The target is the PNT domain of human Elf-3, an ETS-related transcription factor. The site considered here is a mostly helical surface that mixes hydrophobic and charged side chains.

Target sequence: NPQMSLEGTEKASWLGEQPQFWSKTQVLDWISYQVEKNKYDASAIDFSRCDMDGATLCNCALEELRLVFGPLGDQLHAQLRDLTSSS

Starting antibody Fv: VH: EVQLVQSGAEVKKPGSSVKVSCKASGGTSSNRYTSWVRQAPGQGLEWMGGIIPRFGTTNYAQKFQGRVTITADESTSTAYMELSSLRSEDTAVYYCARLEGDSYDDDYYSWGQGTLVTVSS VL: NFMLTQPHSVSESPGKTVTISCTRSSGKKFSFYLYWYQQRPGSAPTTVIYREDERPSGVPDRFSGSIDSSSNSASLTISGLKTEDEADYYCQSFDIYSISYVFGGGTKLTVL

Modelled complex:
């Protein structure tokens, strides 16, 4: 079952694609995953600011991610750098 | 290399407002976070606030909250800082500083040339 | 907001090494969000260190930055001093929780 639970979600919609090619939906899914994975308070994030595709997300500087996502910004930045530089 | 060109010097009377512009030119069209910093004569740098133009997200130093308004026009790659209710102690050089480059690897600031605002009766 | 304290001035001879400190006054632990700017007289500032210890392209490797979390401080170290290094130096930190920037008071470096 491809929609198999959150605990079995190794085949998330963004997997297998470089972040710069993610759709807006894939970006939102990935950020939601990061929020949950890092046990972040989802209510502290203005998700209306997540209306961006992967190309836009990957062009955000660390300072911009911090302004938009607060403390989660550092984690997002590190993950994006890992995902884009390791391929 | 991106260059930041600011509007020219201004002489203002107490109680009035000033609006300083900061245009990015000579580089790519990325509209990165732009910060505004001032420096009174013989004094250090003082952060006022900034904006991410593509999101409209702003942040302001508490000291200037209510007197400063920072805006941006993505189409012209220009940021603006307006300071109202001017006093003589607002006499300073006003700088814009913008995150460098068009890639996520560039996250240091390039600075405009500065705009002298003199507030005198 | 916290305050960043720098010495008002430092001096050292050409060829030598100088260290400029930047100490956070109190509150939360010192973050890794630290910049150093150089400002020569009559000029706009330029970035010499970002992300605590990274150098922009074109900044000589004799400029280095470091963080000491135990003393809640950061340092800019300039080795092999040259007369052209004579300038004011400012640290800047970012408070990720209050979304605020803070500058240190600045340090005048004299190269004698």
């Amino acid at each position: 079952n491809p929609q198999m639970s959150l605990e079995g979600t190794e085949k998330a919609s963004w997997l297998g694609e470089q972040p710069q090619f993610w759709s807006k939906t894939q970006v939102l899914d990935w950020i939601s995953y990061q929020v949950e994975k890092n046990k972040y308070d989802a209510s502290a994030i203005d998700f209306s600011r997540c209306d961006m595709d992967g190309a836009t997300l990957c062009n955000c500087a660390l300072e911009e991610l911090r302004l938009v996502f607060g403390p989660l910004g550092d984690q997002l930045h590190a993950q994006l750098r890992d995902l884009t530089s390791s391929s | 290399e991106v260059q930041l060109v600011q509007s020219g010097a201004e002489v203002k009377k107490p109680g009035s407002s000033v609006k300083v512009s900061c245009k990015a030119s000579g580089g790519t069209s990325s509209n990165r976070y732009t910060s505004w910093v001032r420096q009174a004569p013989g004094q250090g740098l003082e952060w006022m606030g900034g904006i991410i133009p593509r999101f409209g997200t702003t942040n302001y130093a508490q000291k200037f909250q209510g007197r400063v308004t920072i805006t941006a026009d993505e189409s012209t790659s220009t940021a603006y800082m307006e300071l109202s209710s001017l006093r003589s102690e607002d006499t300073a050089v006003y700088y814009c500083a913008r995150l460098e480059g068009d890639s996520y690897d560039d996250d240091y600031y390039s600075w405009g040339q500065g705009t002298l605002v003199t507030v005198s009766s | 907001n916290f305050m960043l304290t720098q010495p008002h001035s430092v001096s050292e001879s050409p060829g030598k090494t100088v260290t400029i400190s930047c100490t956070r006054s109190s509150g939360k632990k010192f973050s890794f969000y630290l910049y150093w700017y150089q400002q020569r007289p009559g000029s706009a500032p330029t970035t010499v260190i970002y992300r605590e210890d990274e150098r922009p392209s074109g900044v000589p490797d004799r400029f280095s930055g470091s963080i000491d979390s135990s003393s809640n401080s950061a340092s800019l170290t300039i080795s092999g001093l040259k007369t052209e290094d004579e300038a004011d130096y400012y640290c800047q930190s970012f408070d990720i929780y209050s979304i605020s920037y803070v500058f240190g008071g600045g340090t005048k470096l004299t190269v004698l």

Numbering is sequential along each chain. Binder residues are marked heavy or light, and all others belong to the target. Every structure and binding effect described here is computed, not measured.

## Design 1

The starting Fv, our current lead, has no reliable pose, so its contacts are unknown. Is it a worse binder after heavy Y104G + heavy D105S in CDR-H3?

No, it is predicted to bind about the same. The pose stays uncertain, and neither replacement is kept.

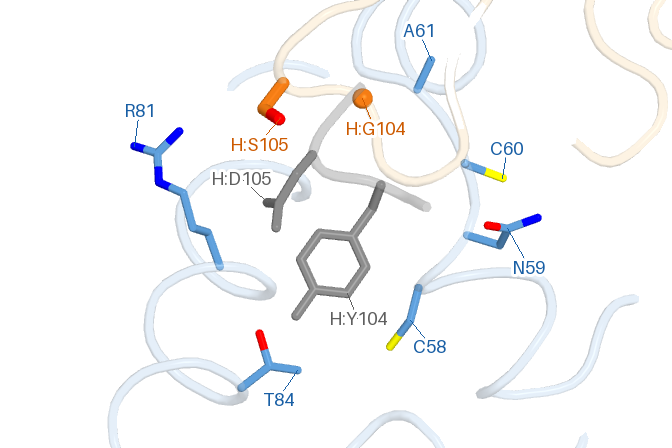
Heavy Y104G + heavy D105S near Cys58 and Arg81, with old side chains gray, new ones orange and target residues blue. The close-ups each come from a single predicted structure, whose polar contacts are dashed; the text goes by what most predictions agree on, which may be fewer bonds.

## Design 2

Does heavy R32L + light Y33H, in the first CDR of each chain, make a better binder?

No, it is predicted to be worse and is dropped. There is no trustworthy pose to explain why.

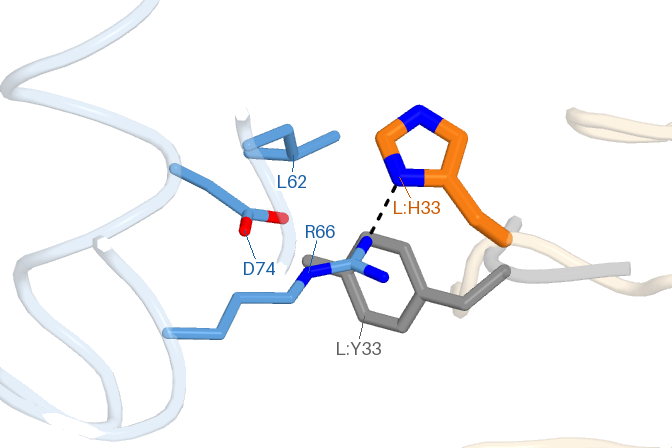
Light Y33H with Leu62, Arg66 and Asp74.

## Design 3

The contacts of heavy Tyr104 are unknown. How does heavy Y104L alter recognition?

Predicted recognition improves, making this the current lead. A pose emerges in which heavy Leu104 nestles against Cys58, His77, Leu80 and Arg81, its backbone hydrogen-bonding to His77. A compact hydrophobic side chain probably suits this patch better than tyrosine's polar-tipped ring.

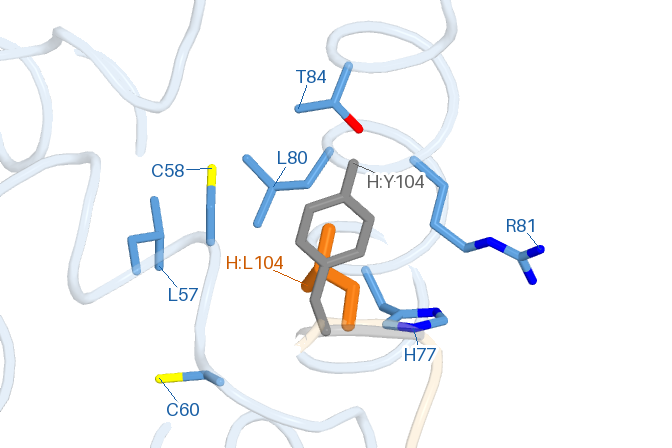
Heavy Y104L with Cys58, His77, Leu80 and Arg81.

## Design 4

Heavy Arg54 in CDR-H2 makes no lasting contact. What is the predicted binding consequence of heavy R54P?

None. Proline only grazes the target around Thr56 and Cys60, while heavy Ile52 trades Glu64 for Val68. The shifts seem to balance, and the current lead stays.

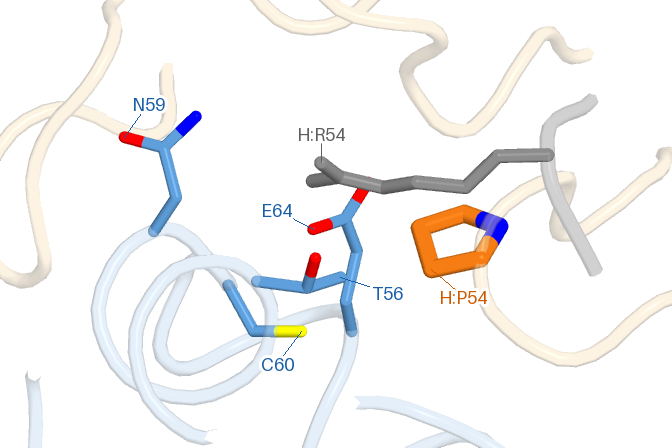
Heavy R54P with Thr56, Cys60 and Glu64.

## Design 5

Heavy Asp105 forms a salt bridge with Arg81, and light Tyr101 in CDR-L3 touches and hydrogen-bonds to Glu63. Is heavy D105K + light Y101L worse than the current lead?

Yes, predicted binding is worse, and the pair is dropped. The pose becomes unreliable. Lysine may repel Arg81, but this design cannot separate the two replacements.

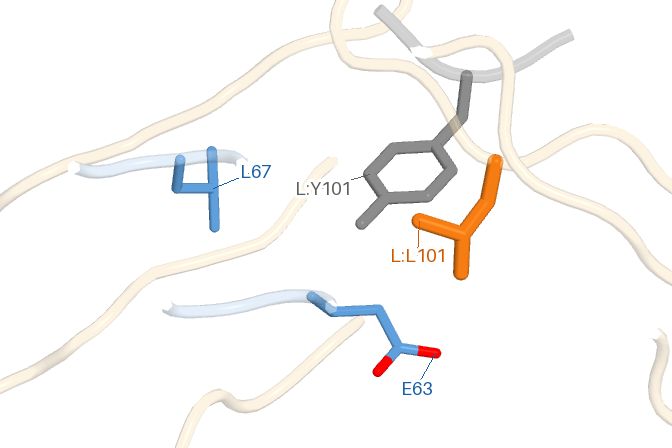
Light Y101L with Glu63 and Leu67.

## Design 6

Heavy Leu104 rests on the patch around His77. Is heavy L104F likely to reinforce the interaction?

No, it is predicted to undermine it, so leucine stays. Phenylalanine keeps the same partners, leaving the decline unexplained, though a rigid ring may fit less comfortably.

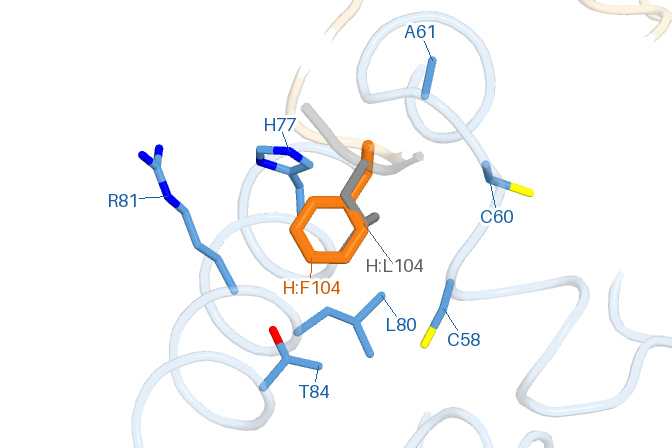
Heavy L104F with Cys58, His77 and Leu80.

## Design 7

Does the Fv bind worse after heavy L104E, which puts a charge where leucine meets Cys58 and Leu80?

Yes, it is predicted to bind worse, and leucine stays. No dependable pose remains, suggesting that the current lead relies on leucine's hydrophobic packing.

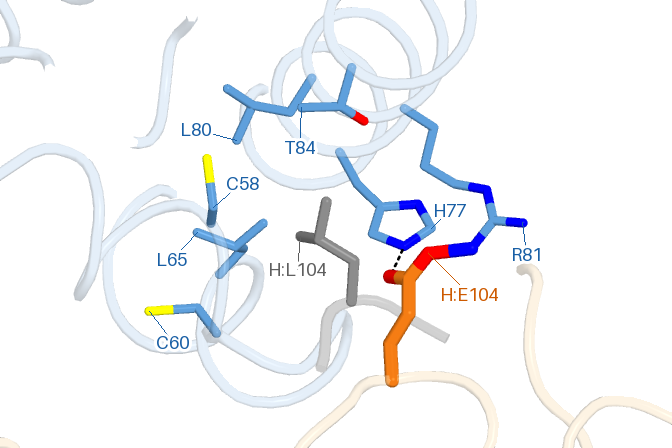
Heavy L104E with Cys58, Leu80 and Arg81.

## Design 8

Heavy Tyr33 in CDR-H1 lies against Glu64 and Leu67, its backbone hydrogen-bonding to Glu64. Does heavy Y33W make a better binder?

No, it is predicted to be worse and is dropped. Tryptophan preserves those contacts, but heavy Leu104 loses its packing against Cys58. The larger ring may nudge neighbouring loops.

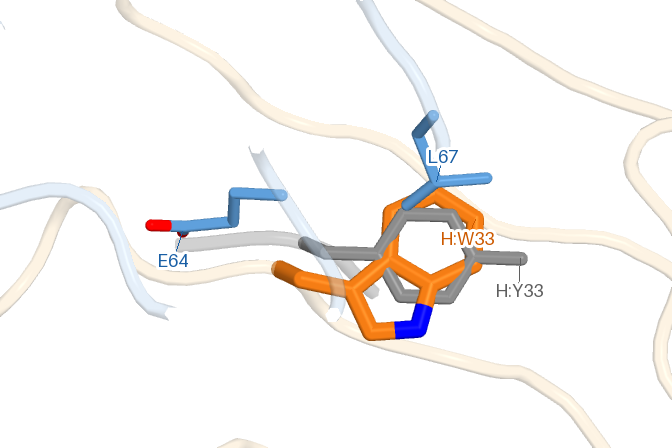
Heavy Y33W with Glu64 and Leu67.

## Design 9

Heavy Thr57 in CDR-H2 only brushes Arg49, Leu67 and Val68. How does heavy T57S alter recognition?

Predicted recognition worsens, so threonine stays. Serine gains a hydrogen bond to Arg49, but packing lost elsewhere, at Cys58, Leu62 and Gly70, may outweigh it.

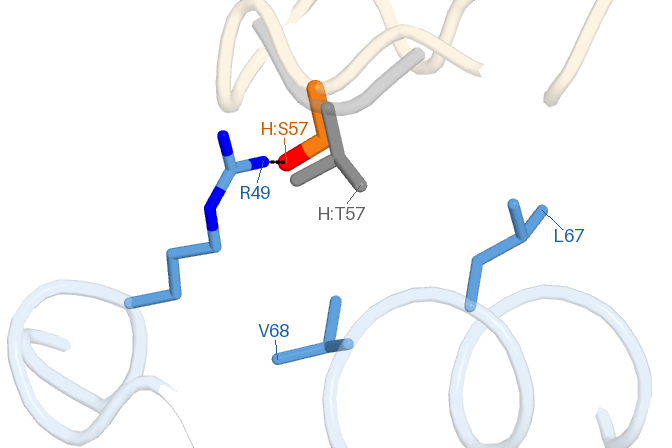
Heavy T57S with Arg49, Leu67 and Val68.

## Design 10

Light Tyr33 in CDR-L1 leans on Leu62. What is the predicted consequence of light Y33E?

Improvement. This becomes the current lead. Glutamate forms a salt bridge with Arg66, and heavy Asp107 no longer sits close to the like-charged Glu63. Better charge matching is the likely reason.

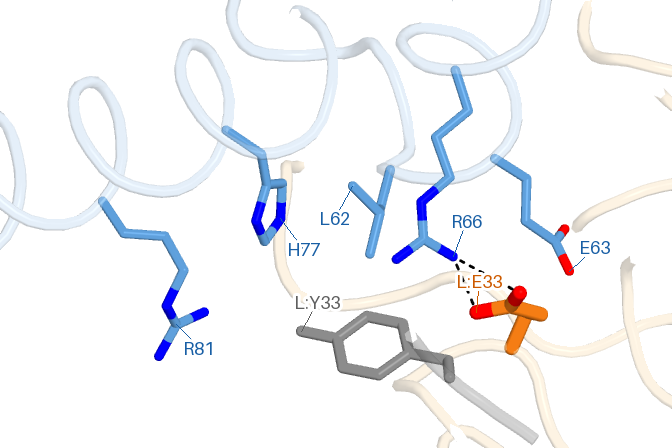
Light Y33E with Leu62, Glu63 and Arg66.

## Design 11

Heavy Arg32 forms a salt bridge with Glu64, touches Ala61 and hydrogen-bonds to the Asn59 backbone. Light Ser31 skims Arg66. Is heavy R32H + light S31W worse than the current lead?

Yes, it is predicted to be far worse and is dropped. The pose turns uncertain. Shorter, mostly neutral histidine probably cannot reproduce arginine's bonds, though tryptophan's bulk may also contribute.

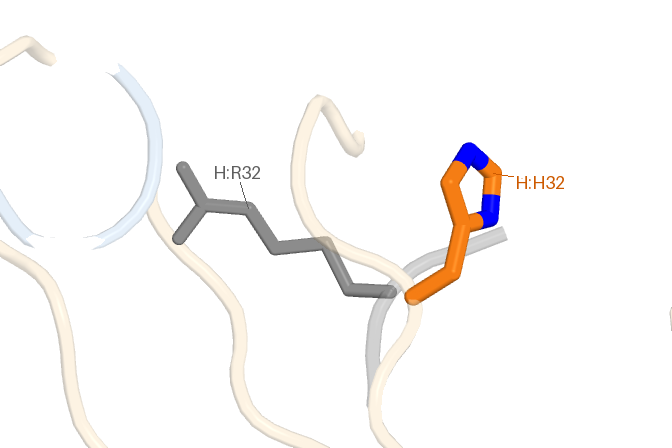
Heavy R32H, with the old binder laid onto the new pose.

## Design 12

Heavy Tyr33 covers Glu64 and Leu67. Is heavy Y33A likely to reinforce the interaction?

No, modelled binding weakens, so tyrosine stays. Alanine keeps the Glu64 contacts but misses Leu67. Since tryptophan also fares worse, tyrosine's size seems well matched.

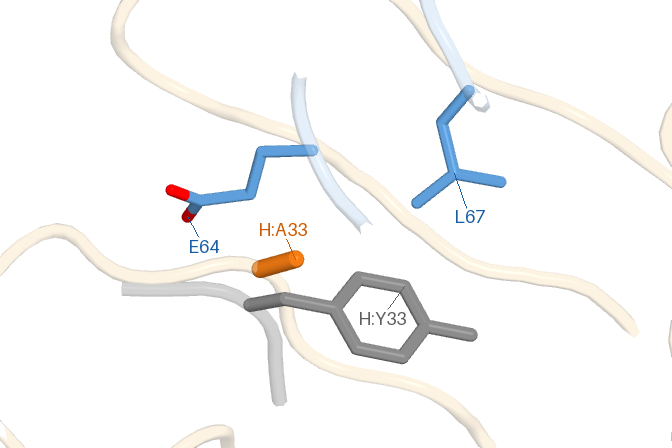
Heavy Y33A with Glu64 and Leu67.

## Design 13

Heavy Arg54 now lightly touches Thr56 and Asn59. Is the Fv a worse binder after heavy R54S?

Yes, it is predicted to bind worse, and arginine stays. Serine grazes Thr56, while other residues lose packing at Cys58, Glu64 and Leu67. Because proline is tolerated, an indirect loop shift seems likelier than a need for charge.

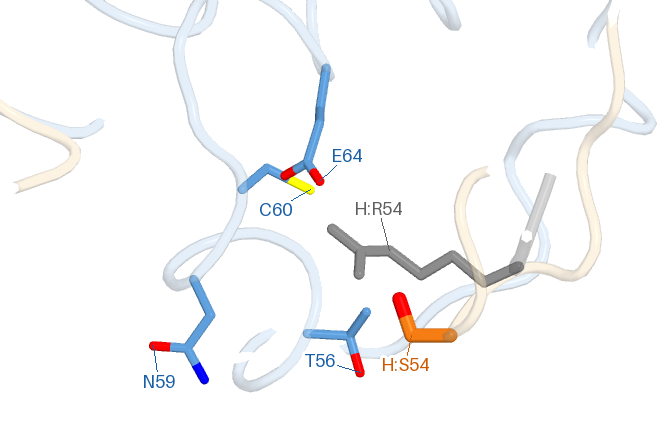
Heavy R54S with Thr56 and Asn59.

## Design 14

Heavy Arg32 pairs with Glu64, while light Arg51 in CDR-L2 sits near the like-charged Arg81. Does heavy R32D + light R51Q make a better binder?

No, it is predicted to be far worse and is dropped. No reliable pose remains. Aspartate may repel Glu64, although its effect is not isolated.

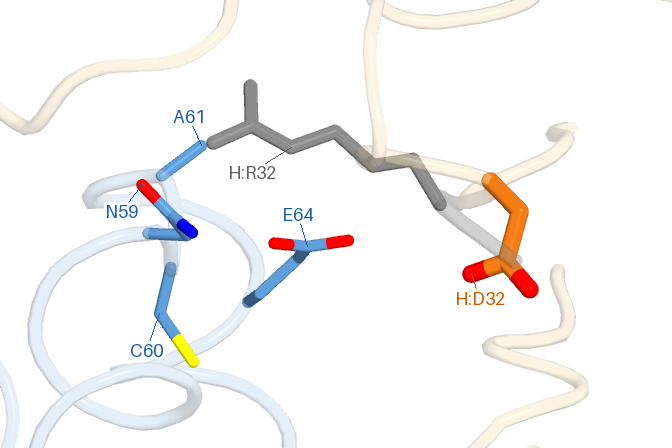
Heavy R32D with Asn59, Ala61 and Glu64.

## Design 15

In CDR-L3, light Phe94 contacts Arg66 and Leu67, and light Ile99 contacts Leu67. How does light F94L + light I99K alter recognition?

Predicted recognition improves, and both replacements join the current lead. Those contacts survive, lysine adds a hydrogen bond to the Val68 backbone, and heavy Phe55 reaches Phe69. These gains may explain the result, but neither replacement can be credited alone.

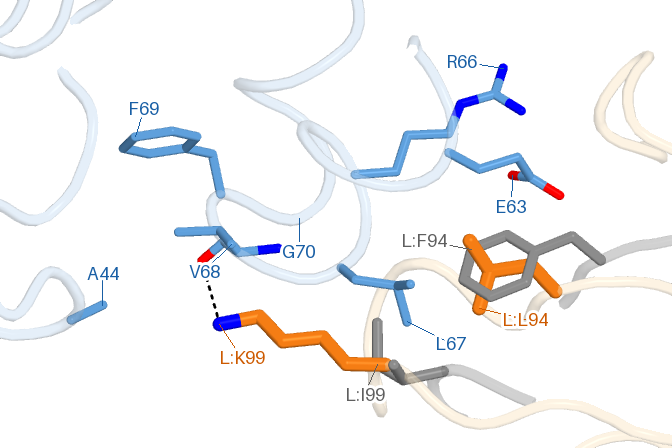
Light F94L + light I99K with Arg66, Leu67 and Val68.

## Design 16

Heavy Leu104 still occupies its patch, with backbone hydrogen bonds to Cys58, Leu62 and His77. What is the predicted consequence of heavy L104E in this background?

None. Leucine stays. Glutamate touches only Arg81, but heavy Ser103 picks up hydrogen bonds to Cys58 and His77. The improved light chain may support a replacement that is costly in design 7.

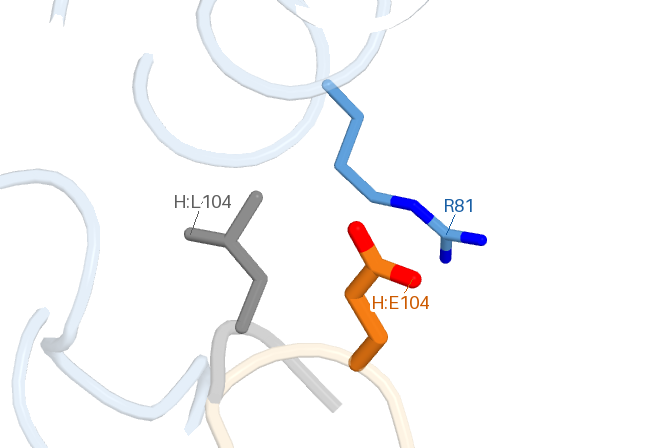
Heavy L104E with Arg81, the old binder laid onto the new pose.

## Design 17

Light Ser98 has no stable contact, while light Tyr101 hydrogen-bonds to Glu63 and touches Leu67. Is light S98K + light Y101L worse than the current lead?

No, they are predicted to be comparable, and the pair is not kept. Lysine finds no steady partner and leucine just brushes Glu63. A new hydrogen bond from heavy Tyr109 to Glu63 may compensate.

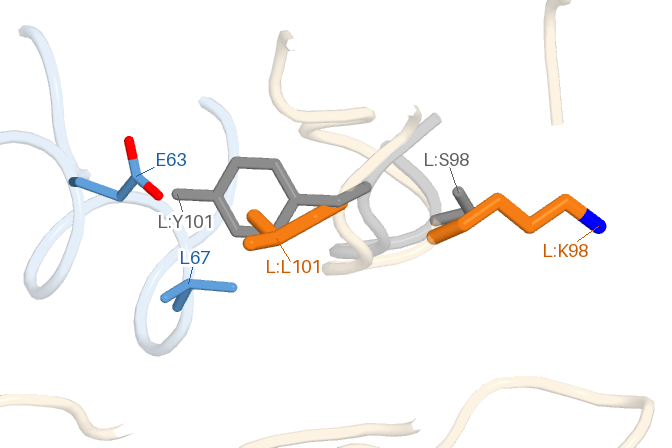
Light S98K + light Y101L with Glu63 and Leu67.

## Design 18

Is the interaction likely to be reinforced by light Y101L alone, replacing the tyrosine that meets Glu63 and Leu67?

No, predicted binding stays about level, and tyrosine is retained. Leucine skims Glu63, and new heavy-chain contacts may offset the loss. This points toward heavy D105K as the problem in design 5, though the background differs.

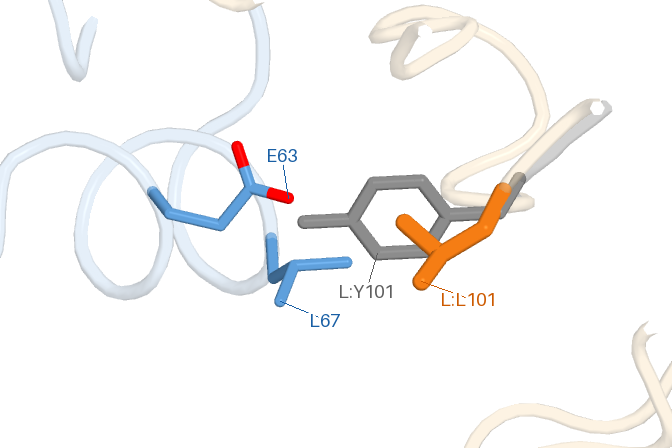
Light Y101L with Glu63 and Leu67.

## What the target wants

The best design is design 15, carrying heavy Y104L + light Y33E + light F94L + light I99K. It is predicted to bind far better than the start, with moderate confidence in its interface.

Final sequence: VH: EVQLVQSGAEVKKPGSSVKVSCKASGGTSSNRYTSWVRQAPGQGLEWMGGIIPRFGTTNYAQKFQGRVTITADESTSTAYMELSSLRSEDTAVYYCARLEGDSLDDDYYSWGQGTLVTVSS VL: NFMLTQPHSVSESPGKTVTISCTRSSGKKFSFELYWYQQRPGSAPTTVIYREDERPSGVPDRFSGSIDSSSNSASLTISGLKTEDEADYYCQSLDIYSKSYVFGGGTKLTVL

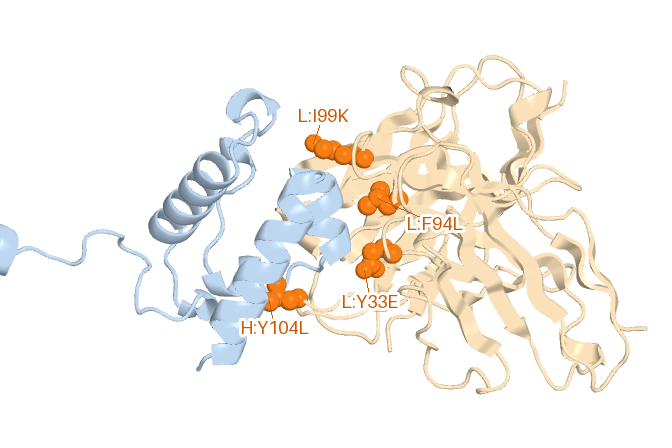
The final complex, with the target pale blue, the binder pale orange and side chains that differ from the start as orange spheres.

On the heavy chain, the predictions favor a compact hydrophobic residue, leucine, at position 104 against Cys58, His77, Leu80 and Arg81. Heavy Tyr33 supplies a suitably sized ring over Leu67. Charges appear best matched by heavy Arg32 facing Glu64 and heavy Asp105 facing Arg81, although neither is tested alone. Heavy Phe55, never varied, covers Met52, Cys60, Val68 and Phe69.

On the light chain, they favor glutamate at position 33 near Arg66, although the final model shows packing there instead of a salt bridge. They also favor light Leu94 and light Lys99 together around Leu67, while light position 101 tolerates leucine.

The predictions argue against aromatic rings at heavy 104, tryptophan or alanine at heavy 33, serine at heavy 54 or 57, and probably charge reversals opposite Glu64 or Arg81. Glutamate at heavy 104 is tolerated only alongside the improved light chain, and brings no predicted gain.